Scientist: The target is a Crinkler effector protein N-terminal domain-containing protein from Peronosporaceae.

Target sequence: MVKLFCAIVGVAGSAFSVRVDESDSVDDLKKAIKEEKMYLFPADKLQLFLAKKDEGRGAWLTEADVNNGVKDTDGLTPLDVAGAPLNLVDLSAEDVRFRVTKEDIMAKKTPVHVLVVVPEGAVGSASETSKMDQVVQEVHEIGMSTQR

Starting antibody Fv, numbered sequentially along each chain: VH: DVQLQESGPSLVKPSQTLSLTCSVTGDSDRPESWSWIRKFPGNRLEYMGYVNDSGNALYNPSLKSRISITRDTSKNQYYLDLNSVTTEDTATYYCANRDLDYWGQGTLVTVSA VL: DIVLTQSPATLSVTPGNSVSLSCRASQSISSSLHWYQQKSHESPRLLIKAVSTRMSGIPSRFSGSGSGTDFTLSINSVETEDFGMYFCQQDYGLPYTFGGGTKLEIK

The predicted pose of the binder on its target:
Amino acid sequence: MVKLFCAIVGVAGSAFSVRVDESDSVDDLKKAIKEEKMYLFPADKLQLFLAKKDEGRGAWLTEADVNNGVKDTDGLTPLDVAGAPLNLVDLSAEDVRFRVTKEDIMAKKTPVHVLVVVPEGAVGSASETSKMDQVVQEVHEIGMSTQR
Amino acid sequence: DVQLQESGPSLVKPSQTLSLTCSVTGDSDRPESWSWIRKFPGNRLEYMGYVNDSGNALYNPSLKSRISITRDTSKNQYYLDLNSVTTEDTATYYCANRDLDYWGQGTLVTVSA
Amino acid sequence: DIVLTQSPATLSVTPGNSVSLSCRASQSISSSLHWYQQKSHESPRLLIKAVSTRMSGIPSRFSGSGSGTDFTLSINSVETEDFGMYFCQQDYGLPYTFGGGTKLEIK
């Protein structure tokens, strides 16, 4: 099992972690993220990127980078081969081995390994409709309960 | 190896709460999402919901008002509570891991007056 | 809910012959379909993940195919240990659902 630190593109302070096996596929990682974040949309609607600068040649992004506004995925390698094992796409236990000092933690220089692009259109229209229906239903139920 | 074991009462009366425990052993440092599944008479399987690594749960909408799935990380135990049971809740109950590749042996719960 | 329809409900076969089990989804589920075996008095056992990925320890006579809405589990040269129930399961959309099962029995 490896622990991967993830963050949502365009959302400051969005860092979270998931645990997967390094032999799991990119699709398995998407499912782990979906269940950790409790997303209602299908996991294959997530777009994942290796959070390593210079198209995988550079350093890992940090929590501080995400908090300062990672707004897009420019210069990052997409994890777009669904069946690819994580240990073959720079997400092995060796690749993600935690080498953080106490000073790094205090400066928020802890690594982020995966950036996640969440689909707005697939969730936005359905979610807004469901929220409005739920609010109307809850108000109706409260009115009936108090009338008892 | 990861081993899962369901435990709890085998007989529950209607209107009571069905409470089951899933105990995970063999690989106690394997934190992931944990699921509950039940199999009705007649071989129909129903996914009930999961609790994730952060302790948050998501439920099958058909059960959302009656179900609670929780965890105790210090005991490596996961719990199912199903409120206000009827005879239609008679089933074999299983716990399983995130990928549904490790399952407990199942426990038959009969709901009868 | 995404409905998975398995056919046939019962499949009688002489050991040594080959069979195919069908699972059809009520909407596209991409490749998010999994196959389970359940023998009498046992828990479900994951055979094939994501349409075609055979789990460790599963004999090579088991194979899966399909995409979208139509999926098939194939068993080449059925052995006596293969008799039992077979379920497909989807995790594309919530709630996750199982098919009604196919009973594989001796002819």

Colleague: All structures, and all verdicts on whether binding rises, falls or holds, are computed rather than measured.

Scientist: The first step combines heavy Glu32 to Phe with light Tyr92 to Lys, Leu94 to Pro and Pro95 to Leu. What is the expected outcome?

Colleague: Binding is likely much impaired, with no reliable pose. Light Tyr92 and Leu94 originally rest against target Pro42 and Leu40. Disturbing that nonpolar patch may hurt, but no single edit can be blamed.

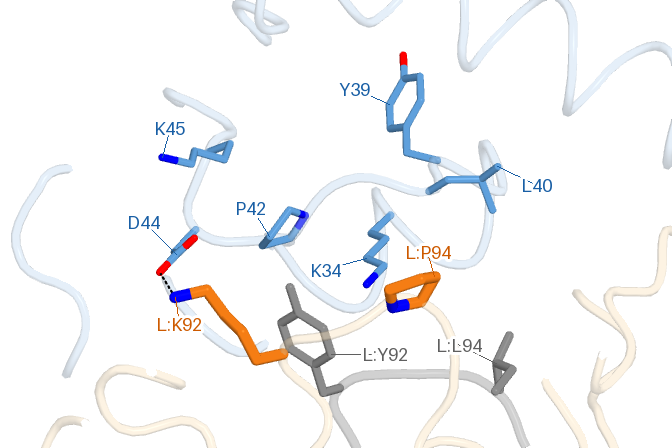
Light Tyr92 to Lys and Leu94 to Pro near target Leu40 and Pro42, with old side chains gray, new ones orange and target residues blue. Here and below, any dashes link polar atoms that lie close in one sampled model; the text follows the consensus of the predictions, so the two can differ.

Scientist: Does heavy Arg98 to Asn, in CDR-H3, sacrifice binding strength?

Colleague: Yes, predicted strength drops. Arginine forms a salt bridge with target Asp24, hydrogen-bonds to the Arg19 backbone and touches Ala32. Asparagine hydrogen-bonds to target Glu35 instead, in a shifted pose. This acidic area probably favors arginine's reach and charge.

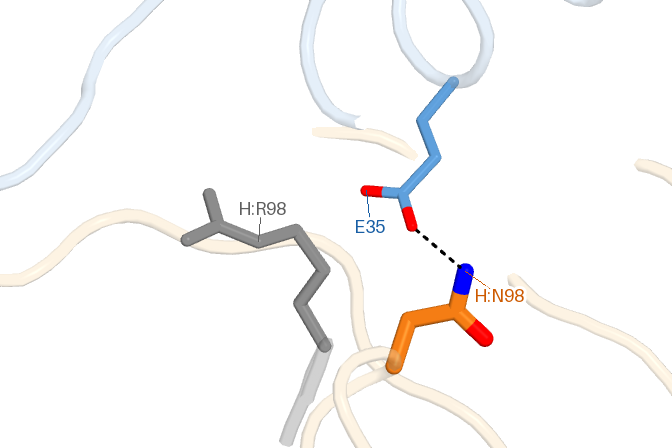
Heavy Arg98 to Asn beside target Glu35, with the old binder laid onto the new pose.

Scientist: Is binding better with heavy Ser33 to Ile and Asp53 to Leu, plus light Val51 to Ala and Gly93 to Leu?

Colleague: Yes, it is predicted to be better, and this becomes the incumbent, the best design so far. Heavy Ile33 lies against target Glu35, which serine only grazed. Heavy Leu53 keeps the backbone hydrogen bond to target Glu36 and adds packing on Val18 and Arg19. Light Leu93 reaches target Phe41 and Pro42, while light Ala51 makes no lasting contact. Extra buried surface plausibly helps, though the credit cannot be divided.

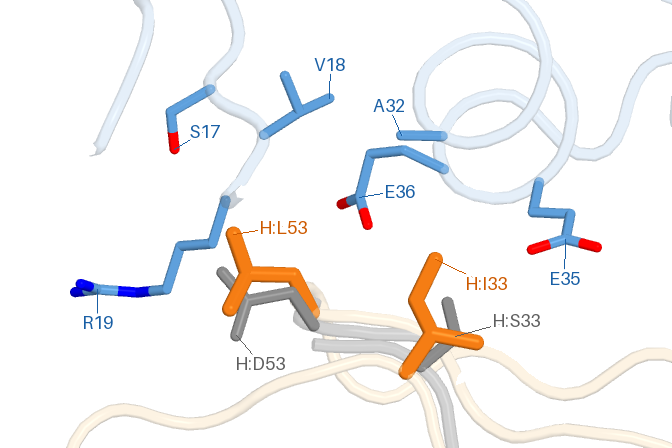
Heavy Asp53 to Leu and Ser33 to Ile near target Val18, Arg19, Glu35 and Glu36.

Scientist: Where do heavy Arg30 to Glu, Pro31 to Trp, Ser54 to His and Asn56 to Tyr together leave us?

Colleague: Far behind the incumbent in the prediction, without a dependable pose. In the incumbent, the first two positions contact target Arg19, heavy Ser54 hydrogen-bonds to target Glu36, and heavy Asn56 touches target Met38. Three new aromatic side chains may crowd that surface.

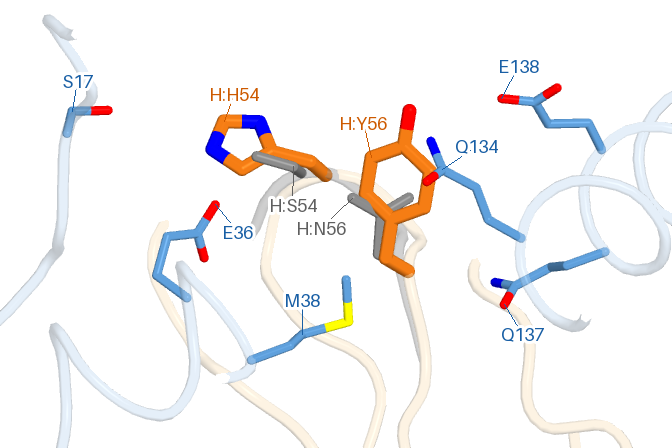
Heavy Asn56 to Tyr and Ser54 to His, overlaid on the earlier pose near target Glu36 and Met38.

Scientist: What is expected from heavy Asn52 to Leu, in CDR-H2?

Colleague: Likely much weaker binding, and no convincing pose. The asparagine hydrogen-bonds to the backbone of target Glu35 and Glu36, which leucine's side chain cannot do.

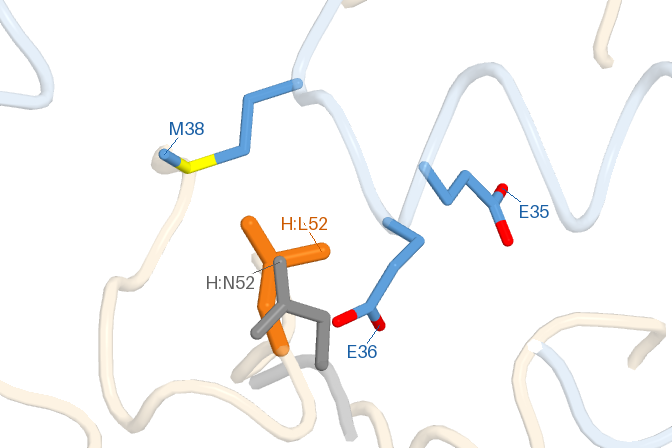
Heavy Asn52 to Leu, overlaid on the earlier pose near target Glu35, Glu36 and Met38.

Scientist: Does heavy Asn52 to Glu cost binding strength?

Colleague: Yes, heavily, by prediction, and the pose is again uncertain. Glutamate is polar but cannot donate those hydrogen bonds, and it brings negative charge toward two target glutamates. Both failures suggest this position needs a small donor.

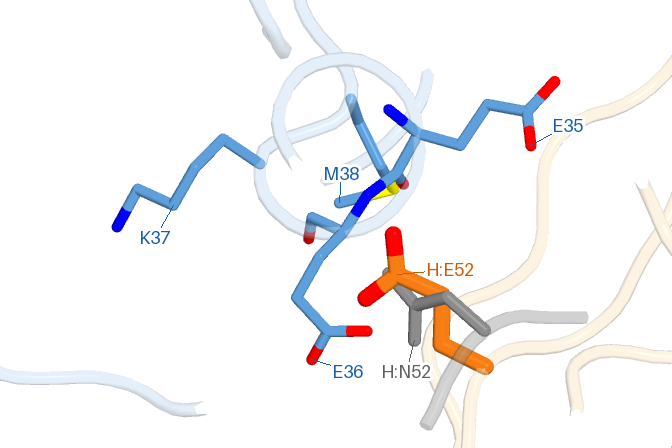
Heavy Asn52 to Glu, overlaid on the earlier pose near target Glu35 and Glu36.

Scientist: Does it bind better with heavy Leu53 to Ile, Gly55 to Glu, Asn56 to Ser and Arg98 to Glu?

Colleague: No, the model has it far worse, with no trustworthy pose. Reversing the charge of heavy Arg98 would turn its salt bridge with target Asp24 into repulsion. That is a plausible cause, but the three CDR-H2 edits may contribute.

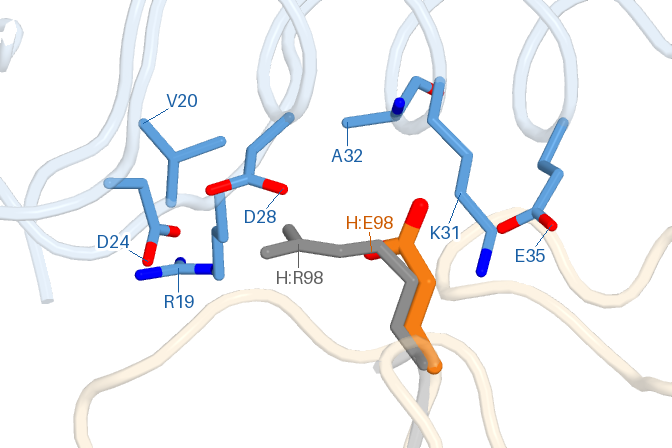
Heavy Arg98 to Glu, overlaid on the earlier pose near target Asp24, Asp28 and Glu35.

Scientist: Where does the variant with heavy Tyr50 to His, Val51 to Leu and Tyr59 to Phe, plus light Leu93 to Ile, stand?

Colleague: Far behind, computationally, with no settled pose. Heavy Tyr50 packs against target Glu35 and bonds to its backbone, which the shorter histidine may not manage. Light Ile93 might also fit target Phe41 and Pro42 less well. The effects cannot be separated.

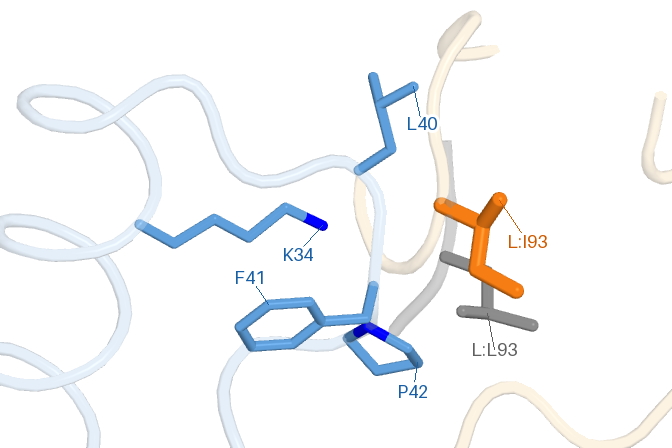
Light Leu93 to Ile near target Phe41 and Pro42.

Scientist: What is the forecast for heavy Asp99 to Thr?

Colleague: Binding likely improves, and this is the new incumbent. The aspartate sits close to target Asp24 and Asp28, while threonine makes no stable contact, so the gain probably comes from relieving repulsion. The pose also shifts, letting heavy Arg98 form a salt bridge with target Glu35.

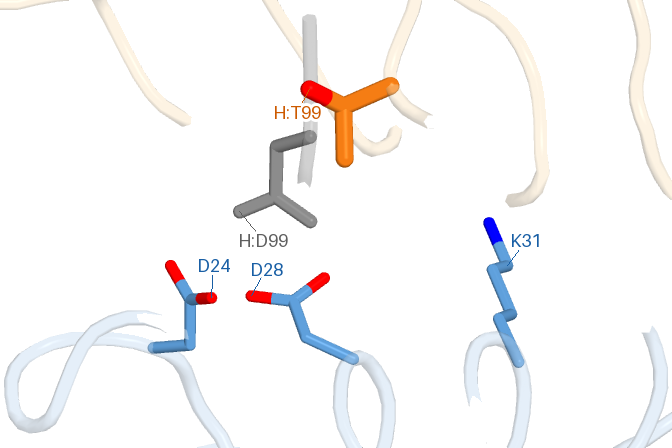
Heavy Asp99 to Thr near target Asp24, Asp28 and Lys31.

Scientist: Does light Leu94 to Pro, in CDR-L3, give up any strength?

Colleague: No, predicted strength is preserved, and the incumbent stays. Leucine now only brushes target Tyr39 and Leu40. Proline packs against target Lys34 and Leu40, but the added contact brings no evident gain.

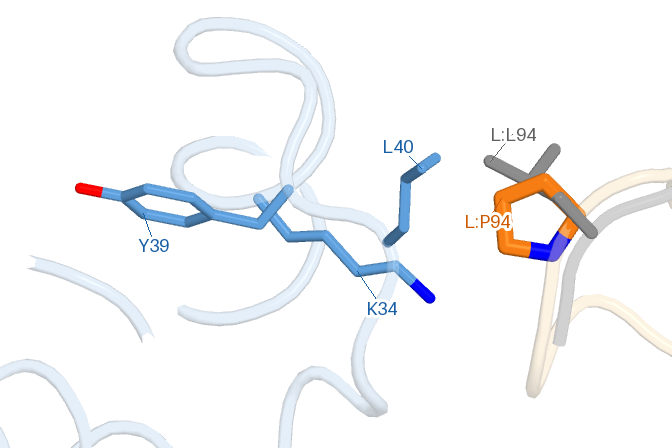
Light Leu94 to Pro near target Lys34, Tyr39 and Leu40.

Scientist: Is binding better with heavy Asn56 to Ile?

Colleague: No, it is predicted to be far worse. Both side chains touch target Met38, but the pose moves and light Tyr92 loses a backbone hydrogen bond to target Lys34. The contacts hardly explain so large a drop.

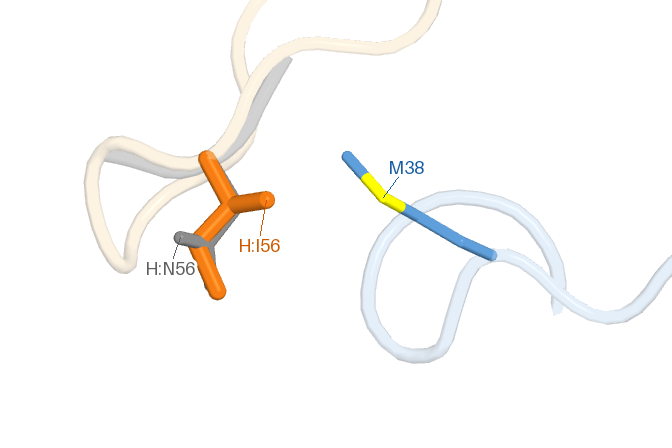
Heavy Asn56 to Ile beside target Met38, with the old binder laid onto the new pose.

Scientist: How does heavy Ile33 to Arg, in CDR-H1, compare?

Colleague: It falls behind in the model. Arginine keeps the packing on target Glu35 and adds a salt bridge, but heavy Arg98 loses its own bridge there and pairs with target Asp24. The two arginines may compete for one partner.

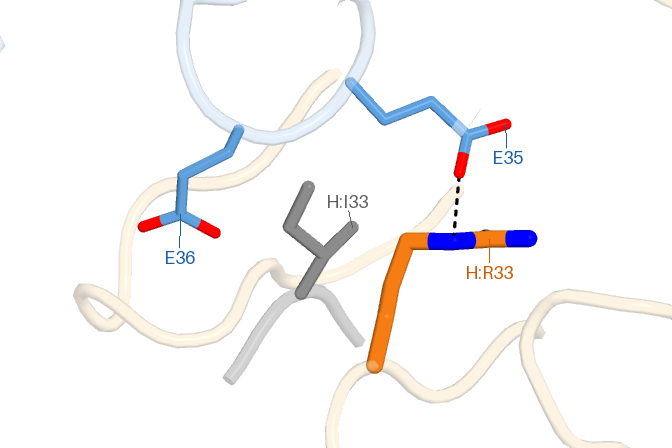
Heavy Ile33 to Arg near target Glu35 and Glu36.

Scientist: What should we expect of light Tyr92 to Trp?

Colleague: Binding is likely much impaired, with no credible pose. Tyrosine rests on target Pro42 while its backbone bonds to target Lys34. The larger ring may not fit that arrangement.

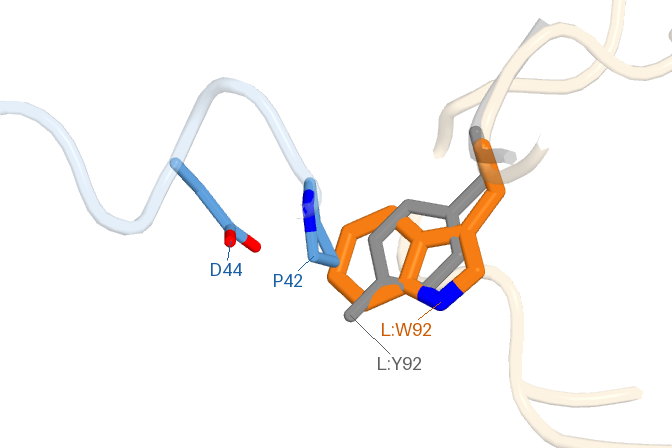
Light Tyr92 to Trp, overlaid on the earlier pose near target Pro42 and Asp44.

Scientist: Does heavy Asn56 to Leu sacrifice strength?

Colleague: Yes, the predicted loss is large, and no firm pose emerges. Although asparagine lies against the nonpolar target Met38, both hydrophobic replacements fail. Perhaps its polarity or shape supports the loop.

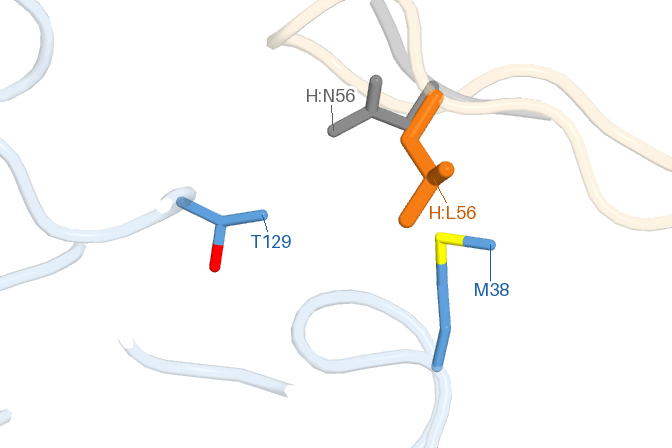
Heavy Asn56 to Leu, overlaid on the earlier pose near target Met38.

Scientist: Do heavy Asn52 to Asp, Leu53 to Phe and Leu58 to Met, with light Asp91 to Phe, improve binding?

Colleague: No, the prediction is far worse, and the pose is unresolved. Heavy Asp52 replaces a donor with a negative charge beside target Glu36, and light Phe91 cannot keep the salt bridge to target Lys31. Either could hurt, as could the other two edits.

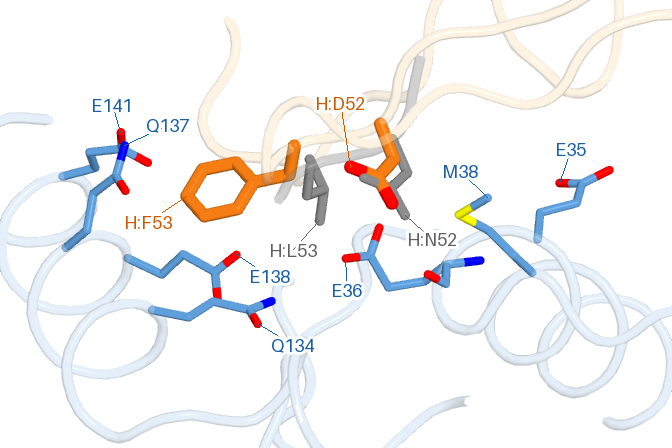
Heavy Leu53 to Phe and Asn52 to Asp, overlaid on the earlier pose near target Glu35, Glu36 and Met38.

Scientist: Where does light Tyr96 to Lys stand?

Colleague: Ahead in predicted binding, so it becomes the incumbent. A hydrogen bond to target Glu35 becomes a salt bridge, and heavy Asn52 gains contact with target Met38. The lysine may also offset the negative charge of light Asp91, which lies near that glutamate.

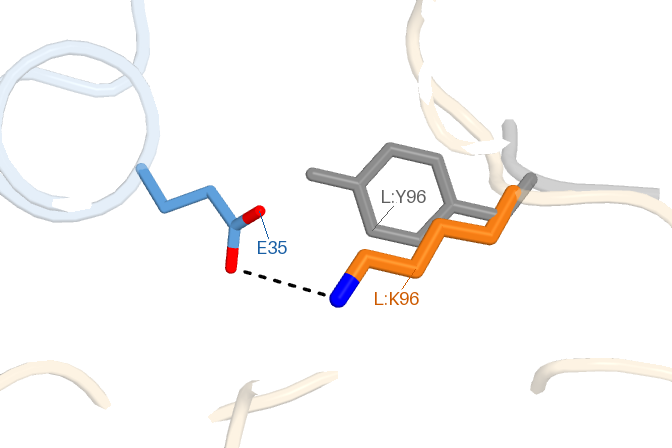
Light Tyr96 to Lys beside target Glu35, with the old binder laid onto the new pose.

Scientist: What is expected from light Leu94 to Pro on this incumbent?

Colleague: Likely comparable binding, so it is not kept. Proline sits against target Leu40, which leucine only skims, and light Tyr92 regains the backbone bond to target Lys34 that it lost in the previous step. The position seems to tolerate either residue.

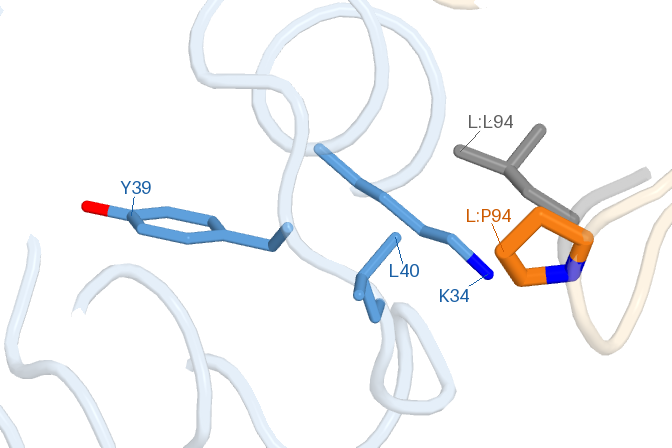
Light Leu94 to Pro beside target Lys34, Tyr39 and Leu40.

Scientist: Which design is best overall?

Colleague: The one carrying heavy Ser33 to Ile, Asp53 to Leu and Asp99 to Thr, with light Val51 to Ala, Gly93 to Leu and Tyr96 to Lys. It is predicted to bind far better than the start, with a confidently modelled interface.

Its sequence: VH: DVQLQESGPSLVKPSQTLSLTCSVTGDSDRPEIWSWIRKFPGNRLEYMGYVNLSGNALYNPSLKSRISITRDTSKNQYYLDLNSVTTEDTATYYCANRTLDYWGQGTLVTVSA VL: DIVLTQSPATLSVTPGNSVSLSCRASQSISSSLHWYQQKSHESPRLLIKAASTRMSGIPSRFSGSGSGTDFTLSINSVETEDFGMYFCQQDYLLPKTFGGGTKLEIK

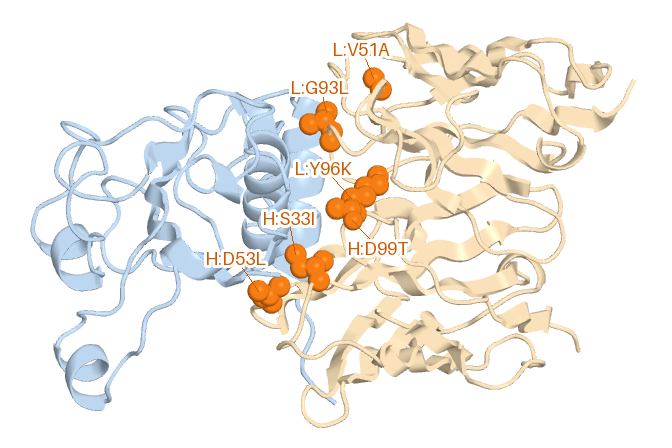
The final complex, with the target pale blue, the binder pale orange and side chains that differ from the start as orange spheres.

Scientist: So what does this target want from a binder?

Colleague: The predictions favor matching the charges along its helical stretch. Heavy Arg98 and light Lys96 pair with target Glu35, light Lys49 with target Asp28, and light Asp91 with target Lys31, while heavy position 99 does better neutral than acidic. They also favor hydrogen-bond donors at heavy Tyr50, Asn52 and Ser54, facing target Glu35 and Glu36.

Around these, the favored design packs heavy Ile33 on target Glu35, heavy Leu53 on target Val18 and Arg19, heavy Asn56 and Leu58 on target Met38, and light Tyr92 and Leu93 on the target's Phe41 and Pro42 patch.

The predictions argue against acids facing the target's acidic residues, leucine or isoleucine in place of heavy Asn56, leucine at heavy 52, tryptophan at light 92, and a competing arginine at heavy 33.